# Designing a minibinder against a helical surface of a VPS37 domain protein

A helical surface that mixes hydrocarbon and charge poses a chemical problem: a binder must cover the nonpolar side chains without stripping water from charged neighbors and leaving them unpaired. Here that surface belongs to a VPS37 C-terminal domain-containing protein from Auriculariopsis ampla.

The target sequence, possibly a single domain: MCPACAERDCDLARAYPMQASLVQELLQLEEQLRLTQEQYELEKSVLANLREATSSWETAKAQGKTISEWNEEWFNAGGA

The starting 70-residue minibinder: LKKNVKILKNFVEFLLSQGIIDEKTYKKFMKEIDELEAADSEEAGEKLMDLMKKTVDYAEEQLEKKYRNL

Here is the predicted structure of the unmutated complex.
Amino acid sequence: MCPACAERDCDLARAYPMQASLVQELLQLEEQLRLTQEQYELEKSVLANLREATSSWETAKAQGKTISEWNEEWFNAGGA
Amino acid sequence: LKKNVKILKNFVEFLLSQGIIDEKTYKKFMKEIDELEAADSEEAGEKLMDLMKKTVDYAEEQLEKKYRNL
């Protein structure tokens, strides 16, 4: 019987080298998942910023503004 | 027109760097951007915003595919 409950990290790794290797692989997979989620969130954020700009232009166009008028408003108001 | 060209070019380069688009798609978008910059008119500015929307729509679709298979 493995005494994993008493000393989880050290004794498990010594007594069951294959299980210690599996733990290392799981930690590596967890880290990869975390990095992938962070990359996805960044990519979504960048897309959202651009979609805000295009949506703002569509609204301004519907109001009869020219592209030049919209550019001044957008970049002065906070798009810069 | 130039501010939006820079923004869209930076966005397209970002997409390539993230693997969201390939080099073929990158070159296509860059060519279209360059053509609109050369025209340098009010109409070209409006078309650039249309292109920006299309690029974002395409990128969003590709992003969903990229992470669906993970």
């Amino acid at each position: 019987m493995c005494p994993a409950c008493a000393e989880r990290d050290c004794d498990l790794a010594r007594a069951y080298p294959m299980q210690a290797s599996l733990v290392q692989e799981l930690l590596q997979l967890e880290e990869q998942l975390r990095l992938t989620q962070e990359q996805y969130e960044l990519e979504k954020s960048v897309l959202a910023n651009l979609r805000e700009a295009t949506s703002s232009w569509e609204t301004a166009k519907a109001q009869g503004k020219t592209i030049s008028e919209w550019n001044e408003e957008w970049f002065n108001a906070g798009g810069a | 027109l130039k501010k939006n060209v820079k923004i869209l070019k930076n966005f397209v380069e970002f997409l390539l760097s993230q693997g969201i688009i390939d080099e073929k798609t990158y070159k296509k978008f860059m060519k279209e951007i360059d053509e609109l910059e050369a025209a340098d008119s009010e109409e070209a500015g409006e078309k650039l915003m249309d292109l920006m929307k299309k690029t974002v729509d395409y990128a969003e679709e590709q992003l969903e595919k990229k992470y669906r298979n993970l």

All complexes here are computer models, so the outcomes drawn from them are predictions, not measurements. The binder meets the target mainly through its first and third helices. Each variant is compared with its parent, the best design so far, and every change names a binder residue.

## Packing and polar pairs along the third helix

I20->T + M49->R + Y67->Q is a much poorer predicted binder. In the parent, binder I20 touches target E43, binder M49 lies against target T54, W57 and W70, and binder Y67 covers target T36, Y40 and E43. Burying arginine's charge beside the tryptophans may be costly, but the variant has no reliable pose to check.

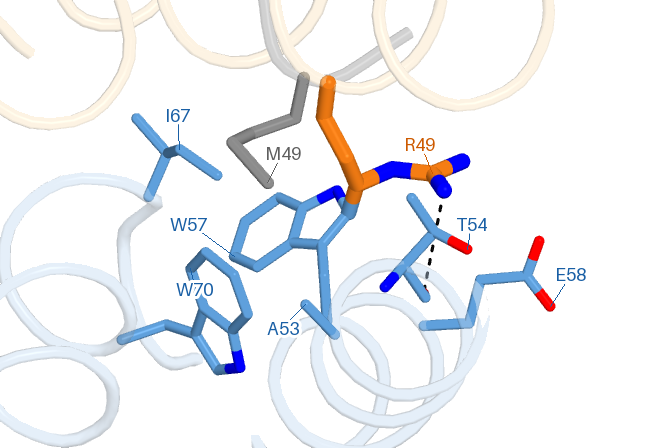
M49->R near target T54, W57 and W70, with the old side chain gray, the new one orange and target residues blue. The close-ups each come from a single predicted structure, whose polar contacts are dashed; the discussion ignores those that don't recur across predictions.

F14->N + E60->I gives a poorer predicted binder. It removes a ring that rests on target L42, E43 and V46, and a carboxylate that pairs with target R51. Either loss could matter, though the new contacts are uncertain.

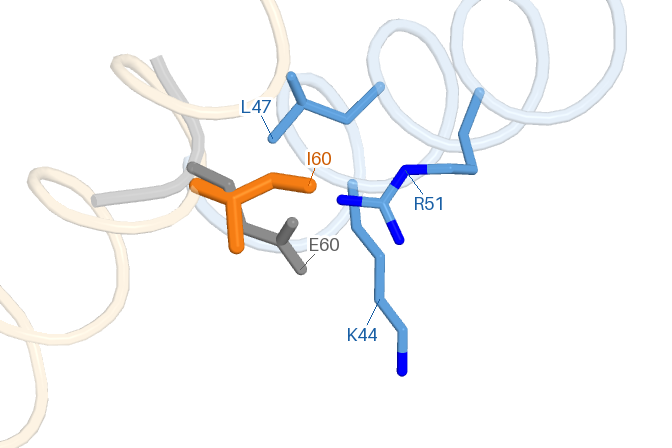
E60->I beside target K44, L47 and R51.

With E42->H + E46->M, the design is a poorer predicted binder and cannot be placed confidently. The parent's E42 hydrogen-bonds to the target backbone at I67 and S68, while its E46 touches target W57 and I67. Histidine may suit those backbone groups less well than a carboxylate does.

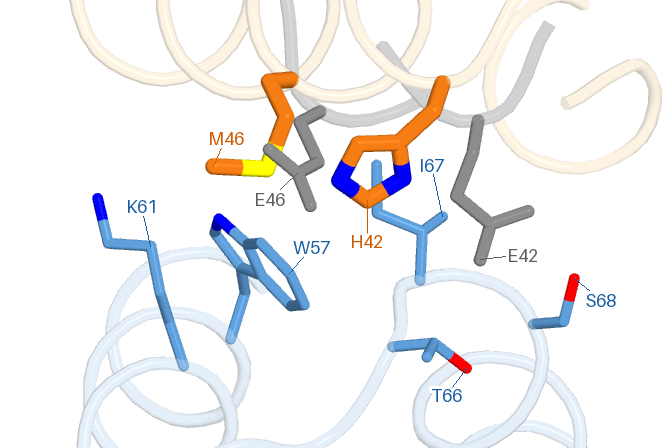
E42->H and E46->M near target W57, I67 and S68.

## Around target Y40 and E43

F14->R + L63->R + Y67->F makes a poorer predicted binder. All three original residues touch target E43, and no replacement does, despite the added positive charge. Phenylalanine still meets target Y40 but lacks the hydroxyl for tyrosine's hydrogen bond to target E43.

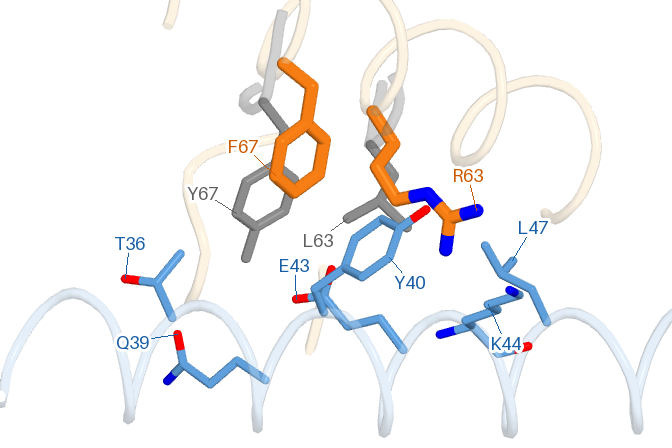
L63->R and Y67->F around target Y40 and E43.

The variant V56->I + A59->G + L63->H is a poorer predicted binder. Isoleucine preserves contact with target L50 and R51, and histidine adds a hydrogen bond to target E43. Glycine, however, nearly loses touch with target L47, and its flexibility may destabilize the helix.

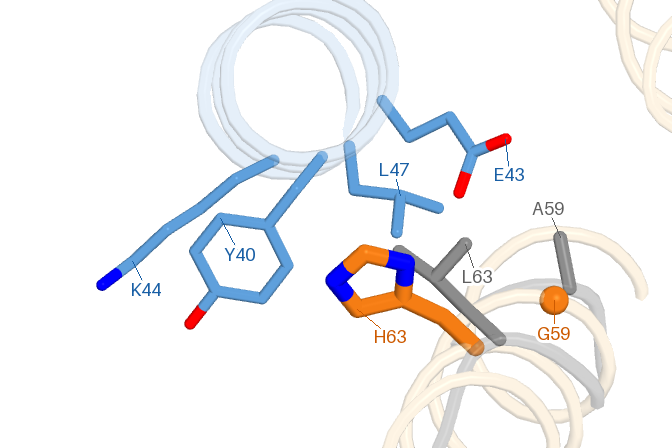
A59->G and L63->H near target Y40, E43 and L47.

F14->R + L63->R + Y67->L yields a poorer predicted binder. Binder R14 reaches target L42 and V46, and the other replacements meet target Y40. Again all three lose target E43, suggesting that nearby positive charge cannot substitute for a close fit.

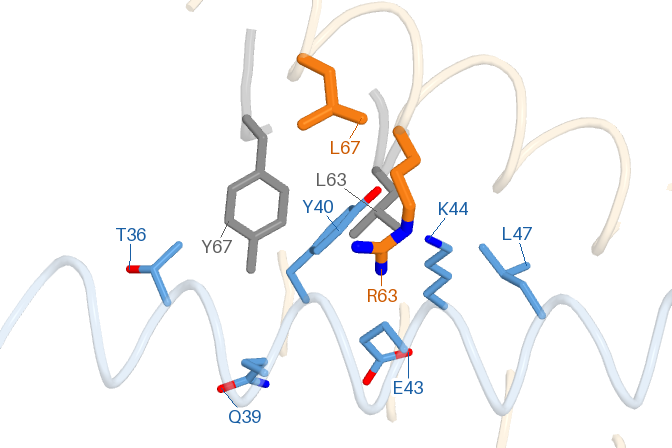
L63->R and Y67->L beside target Y40, E43 and L47.

N4->A + L63->I is a poorer predicted binder. Alanine cannot make asparagine's hydrogen bond to target N71 and only grazes target F75. Isoleucine keeps target Y40 and E43 but loses target K44, so either change could be responsible.

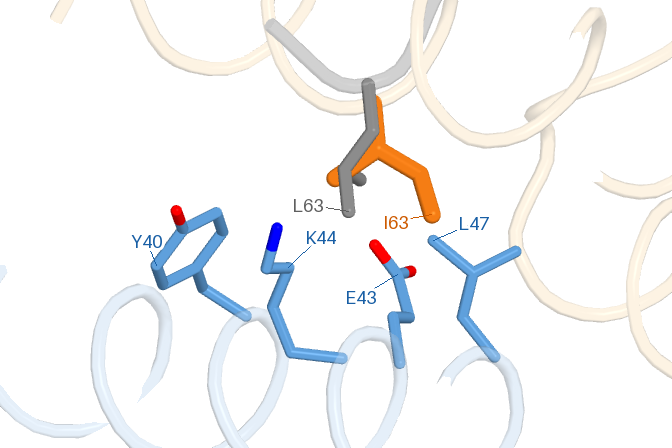
L63->I near target Y40, E43 and K44.

Combining F14->H + Y67->D produces a poorer predicted binder. Histidine hydrogen-bonds to target E43 and aspartate to target Y40, but the old rings' contacts with target T36, L42 and V46 disappear, as does binder K66's salt bridge to target E43. The new bonds apparently do not repay those losses.

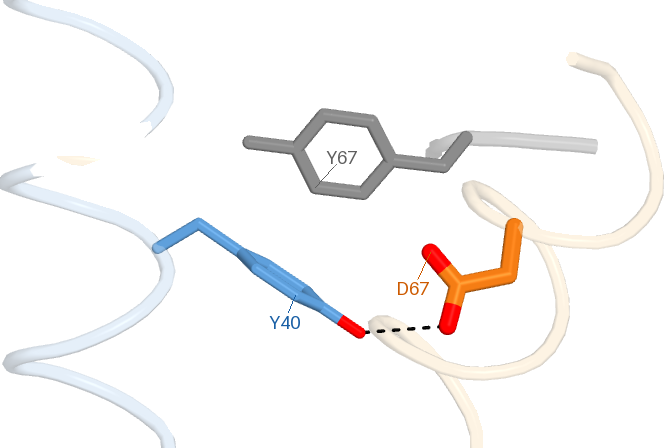
Y67->D beside target Y40, with the old binder overlaid on the new pose.

## The nonpolar stretch from target V46 to F75

F11->Y + I20->R + M49->W is a far poorer predicted binder. The parent's F11 sits on target V46, L47 and L50, where an added hydroxyl might lack a partner. Tryptophan might also crowd the space that methionine fills beside target W57 and W70. Without a dependable pose, both ideas remain conjecture.

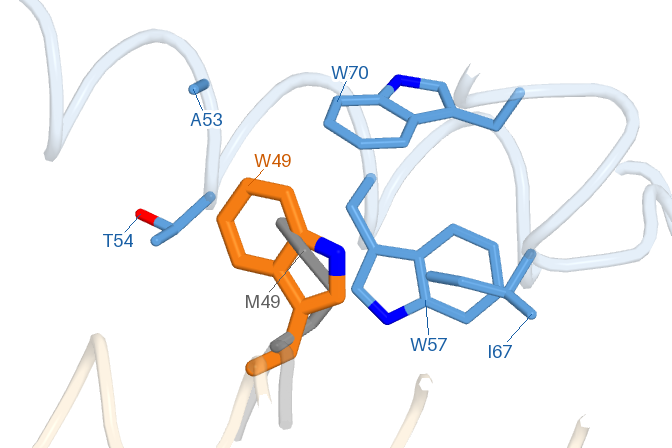
M49->W near target T54, W57 and W70.

I7->M + S17->N is a better predicted binder and becomes the parent. Methionine touches target L50 and F75, as isoleucine does, and binder position 17 has no stable contact before or after. Binder Q18 shifts its hydrogen bond from target Q39 to E43. These contacts do not clearly explain the gain.

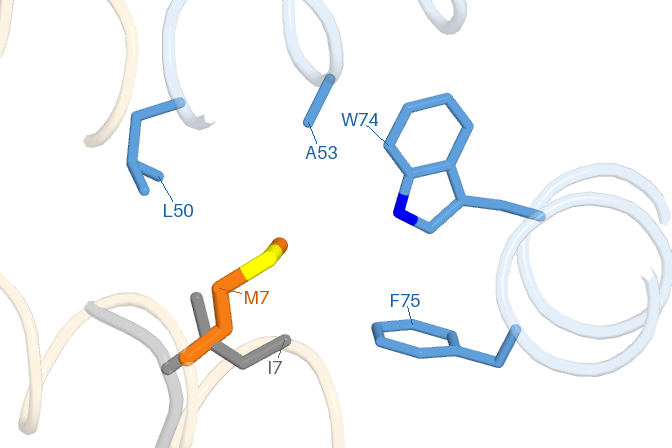
I7->M among target L50, A53, W74 and F75.

## The flanks at target E72 and Y40

K3->R + Q18->N + L63->I gives a better predicted binder, and all three changes carry forward. Arginine keeps lysine's contact with target F75 and adds a salt bridge to target E72. Asparagine hydrogen-bonds to target Q39 instead of E43, and binder E64 gains a hydrogen bond to target Y40. Isoleucine again gives up target K44; having appeared in a poorer variant too, it has no clear claim to the gain.

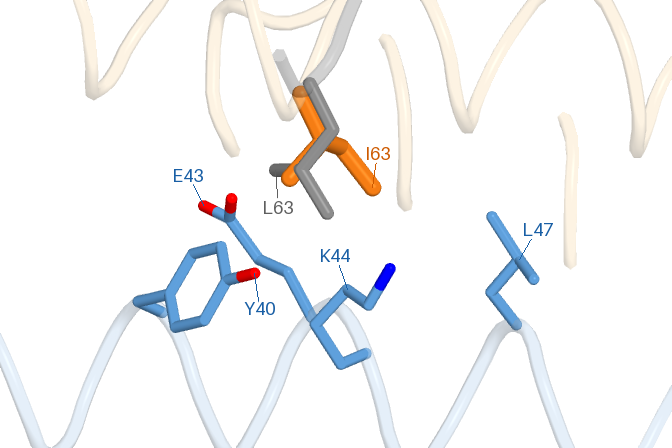
L63->I beside target Y40, E43, K44 and L47.

R3->M + A59->W makes a much poorer predicted binder. Methionine retains target F75 but cannot pair with target E72. Tryptophan reaches target E43 and L47, while binder I20 and F11 lose their respective contacts with them, suggesting that the large ring displaces its neighbors.

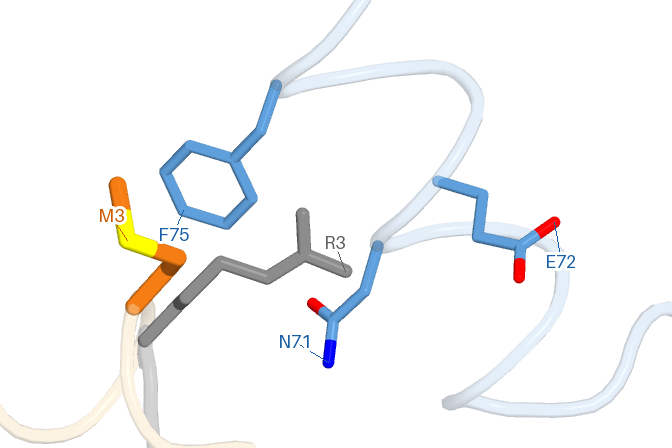
R3->M near target N71, E72 and F75.

With R3->Y + F14->N + Y67->T, the result is a far poorer predicted binder. Tyrosine meets target F75 but forfeits the salt bridge to target E72. Asparagine only brushes target E43, and threonine target Y40 and K44, so both seem too small to replace the rings.

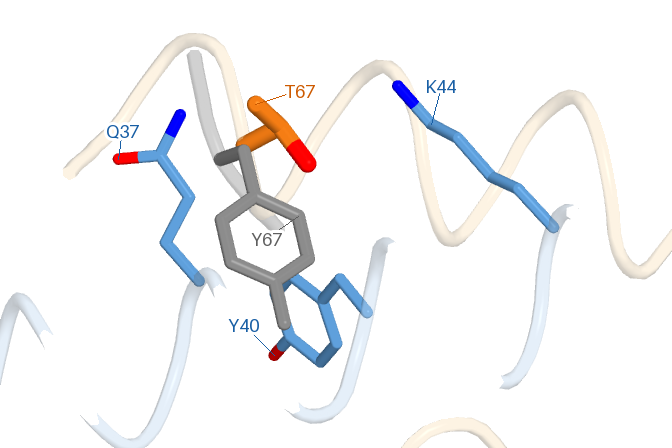
Y67->T near target Q37, Y40 and K44, with the old binder overlaid on the new pose.

R3->K + M7->Q + I63->L is a poorer predicted binder. Glutamine touches target L50, whereas this parent's methionine touches target A53, and leucine regains target K44. Lysine keeps the charge but loses the pairing with target E72, perhaps because it lacks arginine's reach.

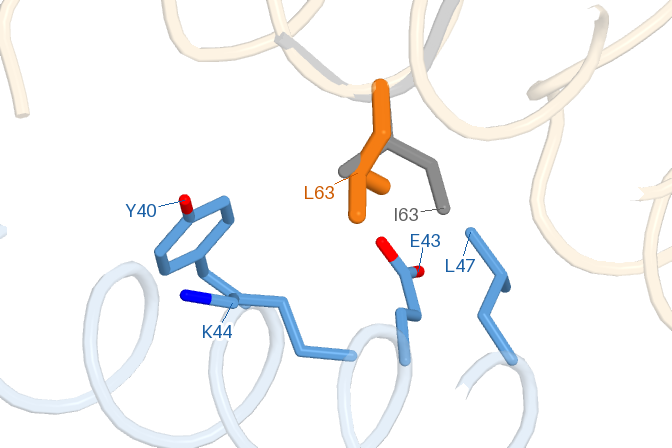
I63->L beside target Y40, E43 and K44.

## Along the target helix from Y40 to W57

E42->D + V56->I is a comparable predicted binder, so the parent stays. The shorter aspartate keeps a hydrogen bond to target S68 but loses the one to the backbone of target I67. Isoleucine meets target L47, L50 and R51 just as valine does.

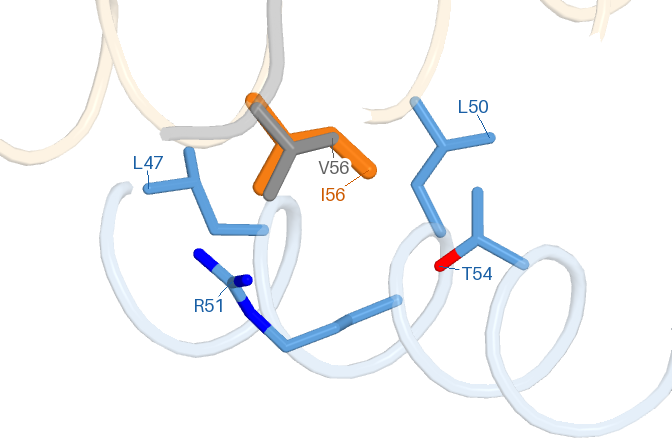
V56->I among target L47, L50 and R51.

F11->M + I20->W + E42->D yields a much poorer predicted binder. Methionine loses the ring's contact with target V46, tryptophan scarcely meets target E43, and aspartate now makes no hydrogen bond to the target. Since the previous variant tolerates aspartate, the other two changes are likelier causes.

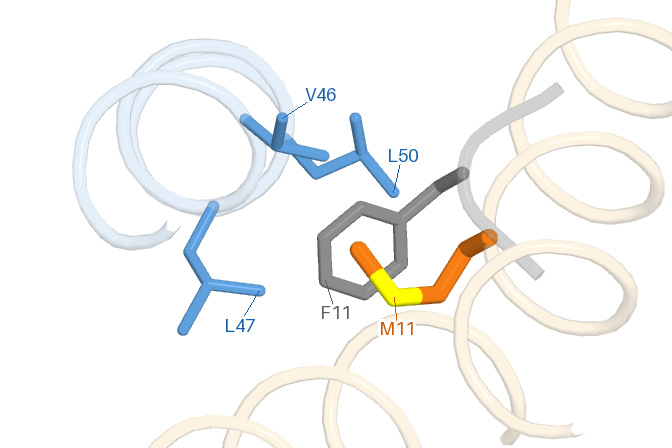
F11->M near target V46, L47 and L50.

The combination R3->K + I20->R + Y67->N is a far poorer predicted binder. Binder R20 gains a salt bridge to target E43, but lysine loses target E72 and asparagine retains only target Y40. Binder E60 and E64 also lose their pairing with target K44. The new ion pair appears insufficient to offset this wider disruption.

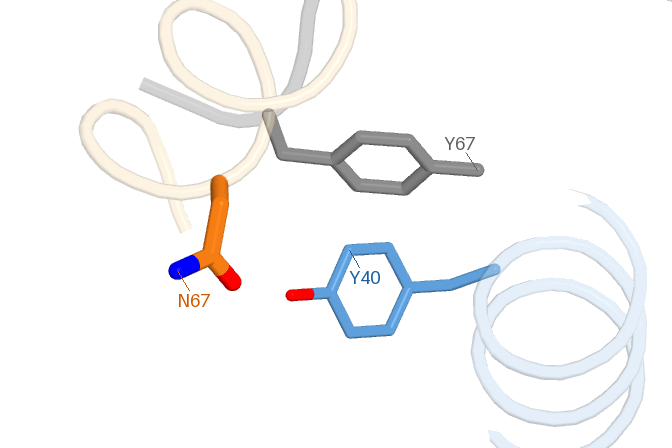
Y67->N beside target Y40, with the old binder overlaid on the new pose.

K54->E + V56->A + N69->H is a better predicted binder and replaces the parent. Alanine keeps target R51 but gives up target L47 and L50, and the other two positions have no stable target contact before or after. Binder L70 now touches target T36. Contacts explain little here, though alanine's preference for helices may help.

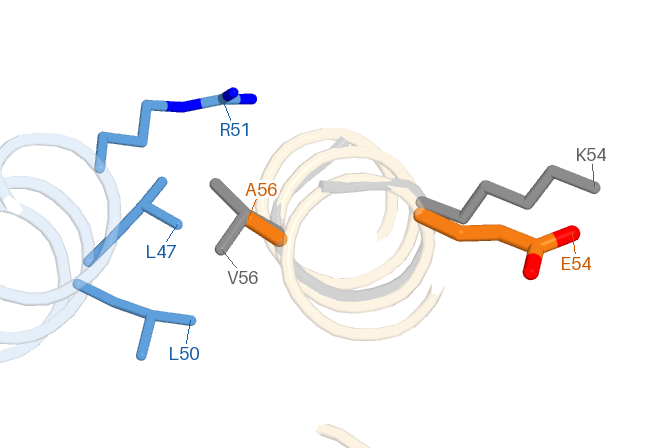
K54->E and V56->A, shown with target L47, L50 and R51.

R3->K + M49->F + Y67->I produces a much poorer predicted binder. Phenylalanine keeps methionine's partners and adds target I67. However, lysine loses target E72, the new isoleucine reaches only target Y40, and binder E64 loses its hold on that ring. These losses may outweigh the added packing.

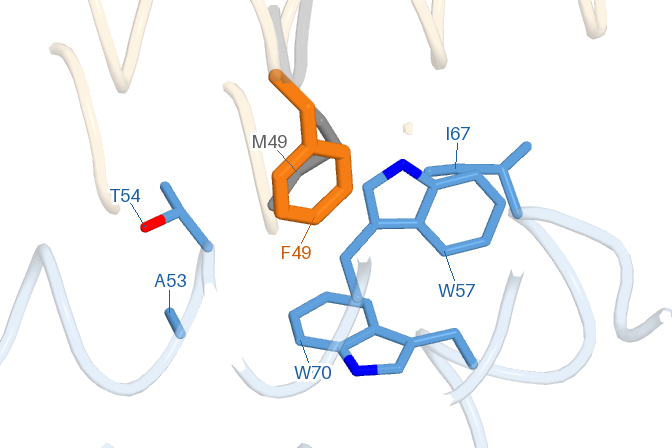
M49->F among target T54, W57, I67 and W70.

## What this surface wants from a binder

The best design carries K3->R + I7->M + S17->N + Q18->N + K54->E + V56->A + L63->I + N69->H. It is a far better predicted binder than the start, with a confidently modeled interface.

Its sequence: LKRNVKMLKNFVEFLLNNGIIDEKTYKKFMKEIDELEAADSEEAGEKLMDLMKETADYAEEQIEKKYRHL

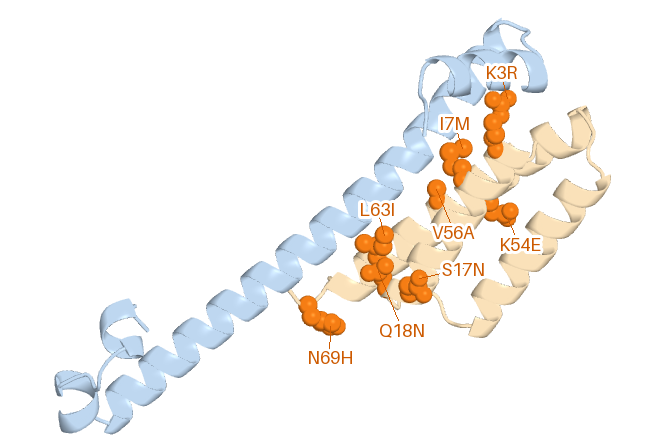
The final complex, with the target pale blue, the binder pale orange and side chains that differ from the start as orange spheres.

The predictions favor a nonpolar center of well-fitted side chains. Binder F11 and F14 cover target L42, V46, L47 and L50 between them, binder M7 and M52 adjoin target L50, and flexible binder M49 lies against target W57 and W70. Beside target E43, they favor isoleucine at binder position 20 and tyrosine at 67, which supplies both a broad ring and a hydrogen bond.

Around that center, the favored design pairs polar groups specifically: binder R3 with target E72, binder N4 with target N71, binder N18 with target Q39, and binder E42 with the target backbone at I67 and S68. Binder D57, E60 and E64 complement target R51 and K44.

Because changes always come in groups, single-position preferences remain inferences. Still, every variant replacing binder F11, F14, I20, M49 or Y67 is a poorer predicted binder, as is every one giving up binder R3. The predictions also argue against glycine or tryptophan at binder position 59, and against trading established packing for an isolated hydrogen bond or salt bridge.